The target was a response regulator from Chloroflexota.

Target sequence: MTRVLYIEDDFNNRVLVKRVLMAEGFEVEEADNAIDGIEMAKSNPPDIILMDISMPEMDGVTATQQIRSLPGIADLPIVAVTANAMQGDKEAFLGAGCDGYISKPIDIDTFVDQVRQFLK

Starting nanobody, numbered sequentially: QVQLQESGGGLVQPGGSLRLSCAASGFTSDLYVMSWVRQAPGEGREWVSYIIWIDGDKYYARSVKGRFTIARDNVKNTLYLLMDSLKSDDTAVYYCARTDLNEDTGRSKIHWGQGTQVTVSS

Here is the predicted structure of the unmutated complex.
């Protein structure tokens, strides 16, 4: 059973993503901030992290860099989830060590397939 | 095949300077990011700097900002990292990395060099 950690500060986005993934047989854990999300990844490493980039306090780029610095989980798949699909934002994700990105708004018809592509 | 070869590492005293080089070959893509990534023994990986190849926009980790400078030479296809004011905390293997993005799938692919050791010790 594939475990997903979704780090996202917006309640509505967390509810949507959790429901879509659970309907397809994923186990989903949520964090509403990067600090808690990093601790959850350390304590119980998921199979994949979905990381919202535009979080207050600590953004997802910084959070990705911190996860990559931790020796036990440095290689976990981390996929950016972002509303900012402009060119500079994509390169920031790549420079932080993300394995790719998924654009907001979430397309419920394709989202699960997008997530599965990062698990191969 | 993408090939990346780092050089320029070595032993240096605190406060010293080094210049790392990364010779790149086998590239045919225009859309990519080049990075310097370091890893100390028993630690994870730290992305210390990157440059967006097409426009030259640069990023530095807070731990190295003001001390390190990333640069490129498009003619020689070479990436550089100028390291000044080195500290013992900078001791690590430094890797050159190229990250390509497949915009159709959103997937990235990272090509790694072999790494070059930097040791800052009195």
């Amino acid at each position: 059973m594939t475990r997903v950690l979704y780090i996202e500060d917006d309640f509505n986005n967390r509810v949507l993503v959790k429901r879509v993934l659970m309907a397809e047989g994923f186990e989903v854990e949520e964090a509403d901030n990067a600090i808690d999300g990093i601790e959850m990844a350390k304590s119980n490493p998921p199979d994949i992290i979905l990381m919202d980039i535009s979080m207050p306090e600590m953004d997802g780029v910084t959070a990705t860099q911190q996860i990559r610095s931790l020796p036990g989980i440095a290689d976990l798949p981390i996929v950016a989830v972002t509303a900012n699909a402009m060119q500079g934002d994509k390169e920031a994700f790549l420079g932080a060590g993300c394995d790719g990105y998924i654009s907001k708004p979430i397309d419920i018809d394709t989202f699960v397939d997008q997530v599965r592509q990062f698990l191969k | 095949q993408v090939q990346l070869q780092e050089s320029g590492g070595g032993l240096v005293q605190p406060g010293g300077s080094l210049r790392l080089s990364c010779a790149a070959s086998g590239f045919t893509s225009d859309l990519y990011v080049m990075s310097w990534v370091r890893q100390a023994p028993g630690e994870g990986r730290e992305w210390v700097s990157y440059i967006i190849w097409i426009d030259g926009d640069k990023y530095y980790a807070r731990s190295v900002k003001g001390r390190f400078t990333i640069a490129r030479d498009n003619v020689k296809n070479t990436l550089y990292l100028l390291m000044d004011s080195l500290k013992s905390d900078d001791t690590a293997v430094y890797y050159c990395a190229r990250t390509d993005l497949n915009e159709d799938t959103g997937r990235s692919k990272i090509h790694w060099g072999q790494g070059t050791q930097v040791t800052v010790s009195s």

All structures and outcomes here were computed, and none was tested by experiment.

The first design combined Y59Q in CDR2 with S108Q in CDR3 and scored below the starting nanobody, which remained the current lead. Neither could be placed reliably on the target, so no contact explained the difference.

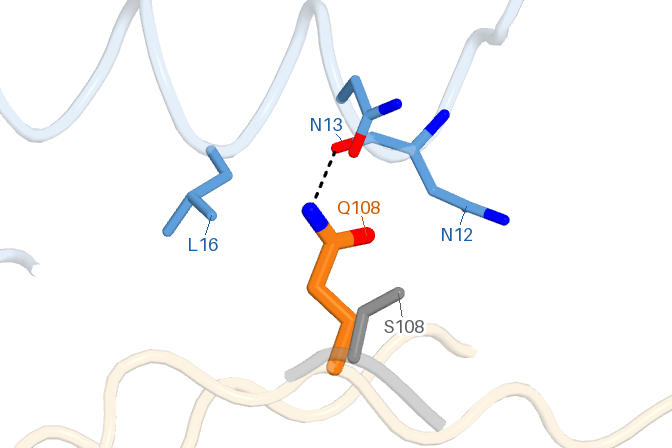
S108Q near target N12, N13 and L16, with the old binder laid onto the new pose (old side chain gray, new orange, target residues blue). In every panel, a dashed line is a polar contact in that particular model; some don't hold up in repeat predictions, and the text doesn't count them.

V33T and S35T put two threonines into CDR1 and left predicted binding about the same. The binding mode stayed uncertain, and the pair was not kept.

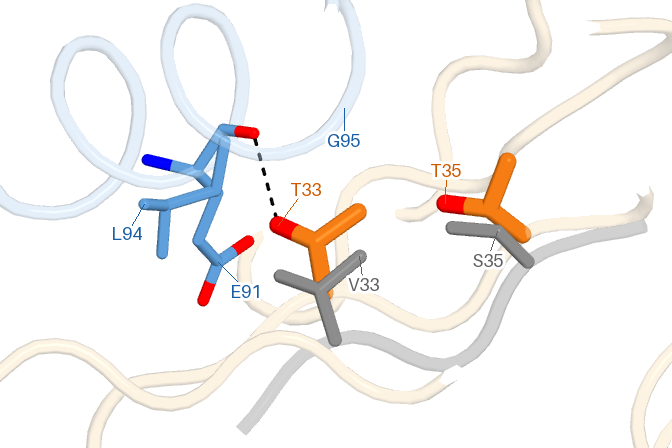
V33T and S35T with target E91, L94 and G95.

I52L in CDR2 with R107I in CDR3 gave a poorer predicted binder. The edits reshaped one hydrophobic side chain and removed a positive charge, but without a dependable pose the cause was unclear.

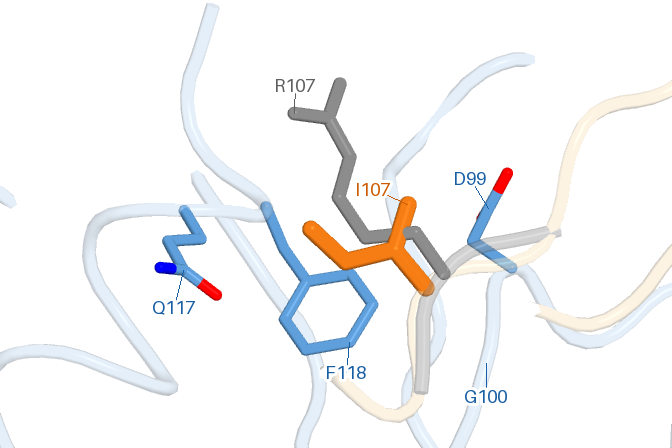
R107I with target D99, G100, Q117 and F118.

When R107I was paired with I110R, also in CDR3, the predicted effect was positive, and this design became the current lead. A defined pose emerged: binder I107 lay against target Q117 and F118, while binder R110 touched target G97 and hydrogen-bonded to the backbone of L94 and C98. The exchange plausibly put a hydrophobic group beside an aromatic ring and a hydrogen-bond donor beside backbone carbonyls, though neither edit was tested alone.

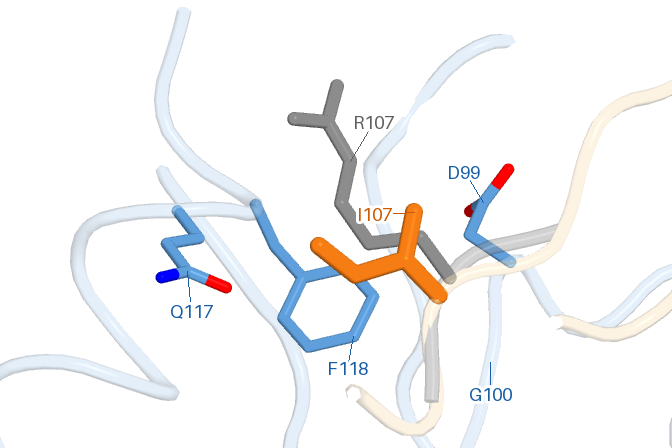
R107I beside target D99, G100, Q117 and F118.

With S35T and S108G added, the modelled interaction got much stronger, and both edits were carried forward. Binder residue 35 only grazed target G95 before and after. Binder G108 lost the serine's side-chain hydrogen bond to the backbone of target D99 but kept the bond between the two backbones. Elsewhere, binder L31 gained contact with target Q87, binder I52 with target A92, and the backbone of binder W53 bonded to target E91. Glycine may have let CDR3 settle more comfortably, but a contribution from threonine could not be excluded.

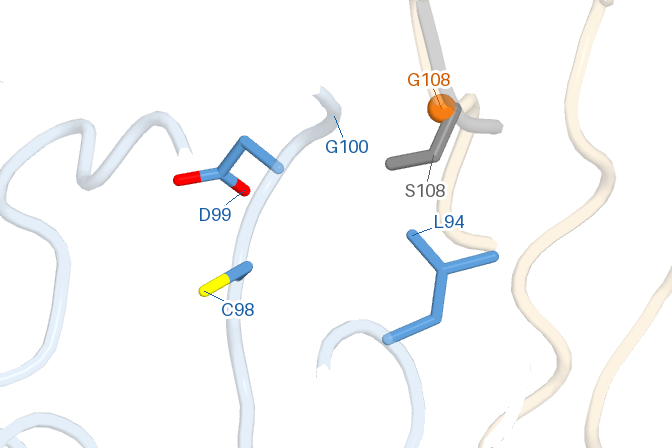
S108G with target L94, C98, D99 and G100.

Y59F and R110K were predicted to weaken binding greatly. In the current lead, binder Y59 touched and hydrogen-bonded to target Q65. Binder R110, although near the like charge of target R68, bonded to the target's C98 backbone and formed a salt bridge with its D99. The edited design had no reliable pose. Phenylalanine lacks the hydroxyl, and lysine keeps the charge without arginine's spread of donors, so either edit may have cost hydrogen bonds.

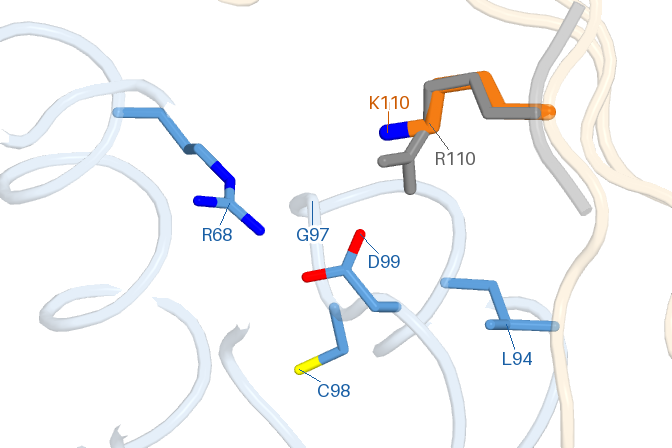
R110K with target R68, L94, G97, C98 and D99.

The CDR2 edits I52L and W53G produced a better predicted binder, which became the current lead. Binder L52 retained isoleucine's contacts with target E91 and A92 and also reached G88. Binder G53 kept the backbone hydrogen bond to target E91, suggesting that the tryptophan ring was dispensable. Binder V33, W47 and Y50 gained packing against target E91, G95 and A96, respectively, while binder R45 and Y50 lost hydrogen bonds to the target backbone at S69 and A92. A closer fit along the helix seemed to outweigh those losses.

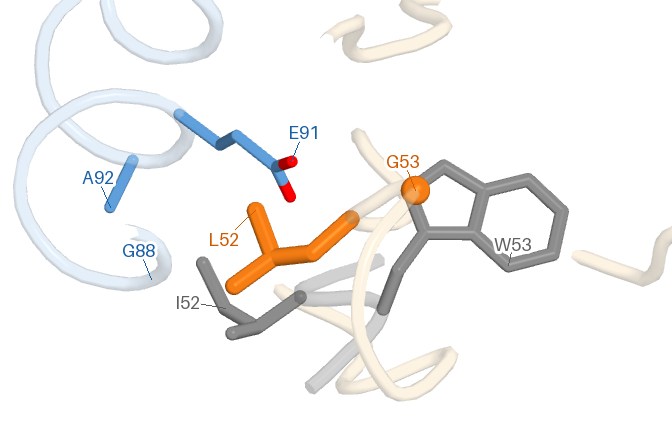
I52L and W53G with target G88, E91 and A92.

The design carrying Y32F in CDR1 and I54L in CDR2 scored below the current lead. Either ring at binder position 32 merely brushed target E91. Binder I54, however, had rested against target Q87 and E91 and bonded to E91 through its backbone, whereas leucine held no consistent contact. Binder V33, Y50 and L52 also lost some packing. Isoleucine's branching close to the backbone may have suited this surface better.

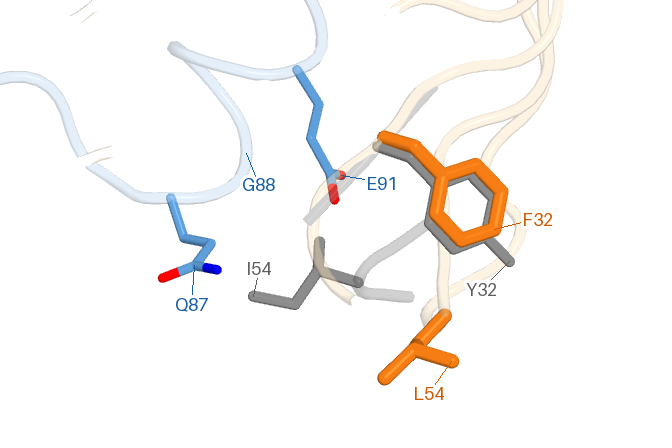
I54L and Y32F with target Q87, G88 and E91.

For L52V with R110V, the predicted effect was strongly negative, and the design could no longer be positioned with confidence. The shorter valine might not have spanned target G88, E91 and A92 as binder L52 did. At binder position 110, valine could supply neither the salt bridge to target D99 nor the side-chain bonds to the target's L94 and C98 backbone.

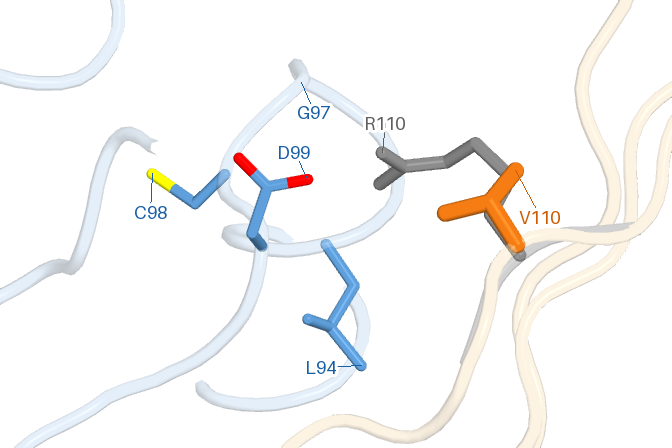
R110V near target L94, G97, C98 and D99, with the variant laid onto the earlier design's pose.

L31F in CDR1 and Y50H in CDR2 made the modelled interaction much weaker. Binder F31 kept leucine's contact with target Q87 and added E91. Binder Y50 had covered target A92, G95 and A96, but histidine touched only G95, hydrogen-bonding to its backbone. The pose shifted, binder V33 lost packing, and binder D55 came close to the like-charged target E91. Reduced coverage of the helix and charge repulsion could both have contributed.

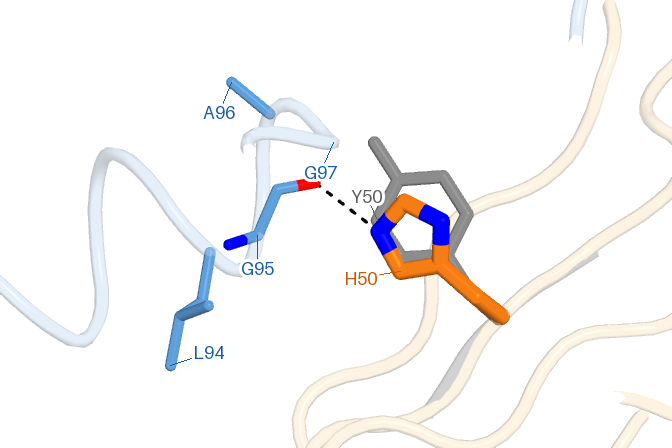
Y50H near target L94, G95, A96 and G97, with the old binder laid onto the new pose.

G106F and G108E, both in CDR3, yielded a far poorer predicted binder with no trustworthy pose. The two glycines had paired backbone to backbone with target Y101 and D99, respectively. Added side chains may have crowded this pairing, and glutamate may also have been repelled by target D99.

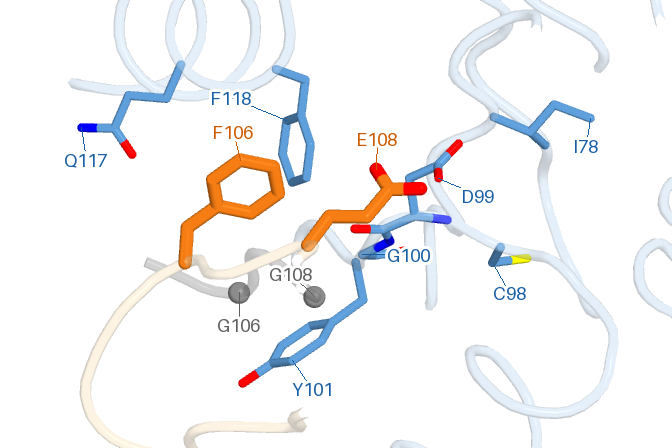
G106F and G108E near target D99, G100, Y101 and F118, with the variant laid onto the earlier design's pose.

Combining I54N with G106W was predicted to weaken binding sharply. Binder W106 preserved the backbone pairing with target Y101, added a hydrogen bond to it, and lay against target K90 and Y101, so a large residue could apparently fit there. Yet binder N54 lost isoleucine's hold on target Q87 and E91. Binder V33 and G53 also lost their interactions with target E91, and binder L101 its packing against target Y101. The tryptophan's new contacts apparently did not offset these losses.

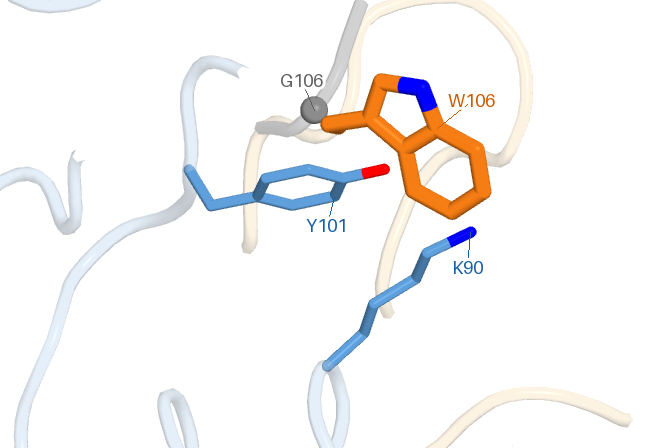
G106W with target K90 and Y101.

A design with D30E in CDR1 and G108Y scored far below the current lead, and its placement was uncertain. Binder D30 had made only glancing contact with target E91, whereas binder G108 had bonded to the backbone of target D99. Crowding by tyrosine was the likelier explanation, although the edits were not separated.

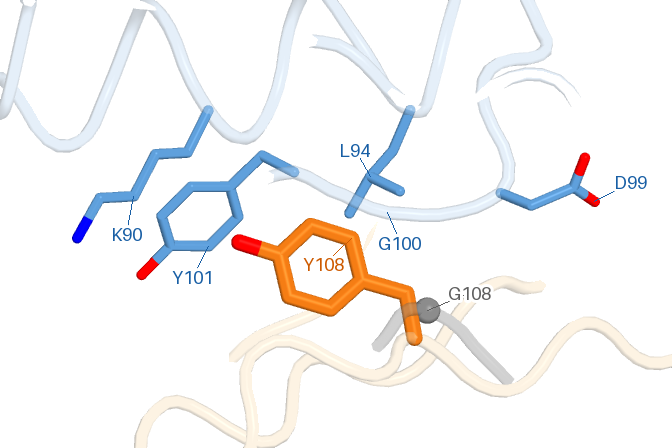
G108Y with target K90, L94, D99, G100 and Y101.

V33T with G53K had a roughly neutral predicted effect, and the current lead stood. Threonine, similar in shape to valine, kept the packing against target E91, L94 and G95 and added a hydrogen bond to the E91 backbone. Binder K53 bonded to target E91 through its own backbone, as glycine and tryptophan had. Gains elsewhere, including binder L31 against target K90, may have balanced losses such as the bond from binder R110 to target L94.

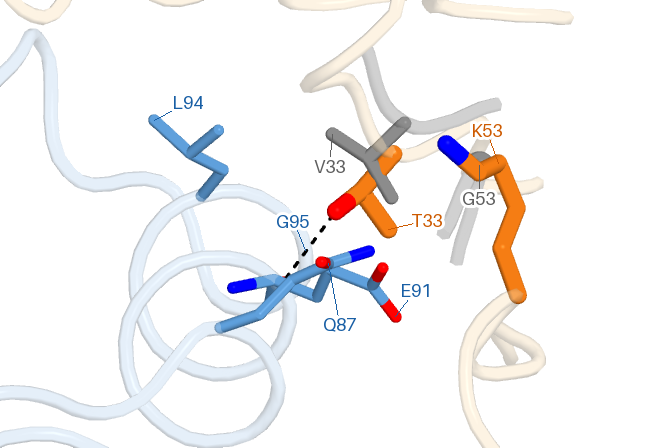
V33T and G53K with target Q87, E91, L94 and G95.

With L31Q and R110V, the modelled interaction got far weaker. Binder Q31 did not sustain leucine's contact with target Q87. Binder V110 touched target D99 and paired with its backbone, but arginine's salt bridge and side-chain hydrogen bonds were gone. The pose moved, giving CDR3 new hydrogen bonds while binder V33, G44 and W47 lost contacts. Every design that replaced R110 had fared much worse, suggesting an anchoring role, though each carried a second edit.

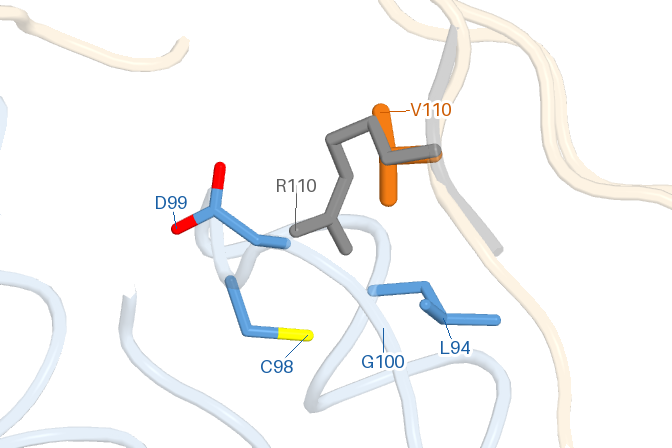
R110V near target L94, C98, D99 and G100, with the old binder laid onto the new pose.

The best design overall carried S35T, I52L, W53G, R107I, S108G and I110R. It was a far better predicted binder than the starting nanobody, with a confidently modelled interface.

Final sequence: QVQLQESGGGLVQPGGSLRLSCAASGFTSDLYVMTWVRQAPGEGREWVSYILGIDGDKYYARSVKGRFTIARDNVKNTLYLLMDSLKSDDTAVYYCARTDLNEDTGIGKRHWGQGTQVTVSS

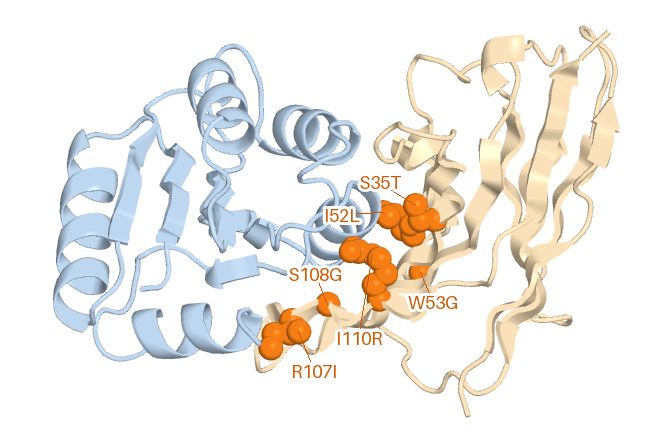
The whole final complex, with the target pale blue, the binder pale orange and side chains that differ from the start as orange spheres.

The predictions favored a binder that covered the target helix from Q87 to A96 with hydrophobic and aromatic side chains: L31, V33, W47, Y50, L52 and I54. Threonine was tolerated at binder position 33, and position 53, which bonded through its backbone, accepted very different residues. In CDR3, they favored glycines at 106 and 108 for backbone pairing with target Y101 and D99, isoleucine at 107 against target Q117 and F118, and arginine at 110 to engage target D99 and the nearby backbone. Salt bridges from binder R45 to target D75 and from binder E103 to target K90 were present but never probed by an edit. As far as paired edits could show, the changes to avoid in the binder were replacing R110, adding bulk at 108, shrinking Y50 or L52, and putting polar or differently shaped side chains at 31 and 54.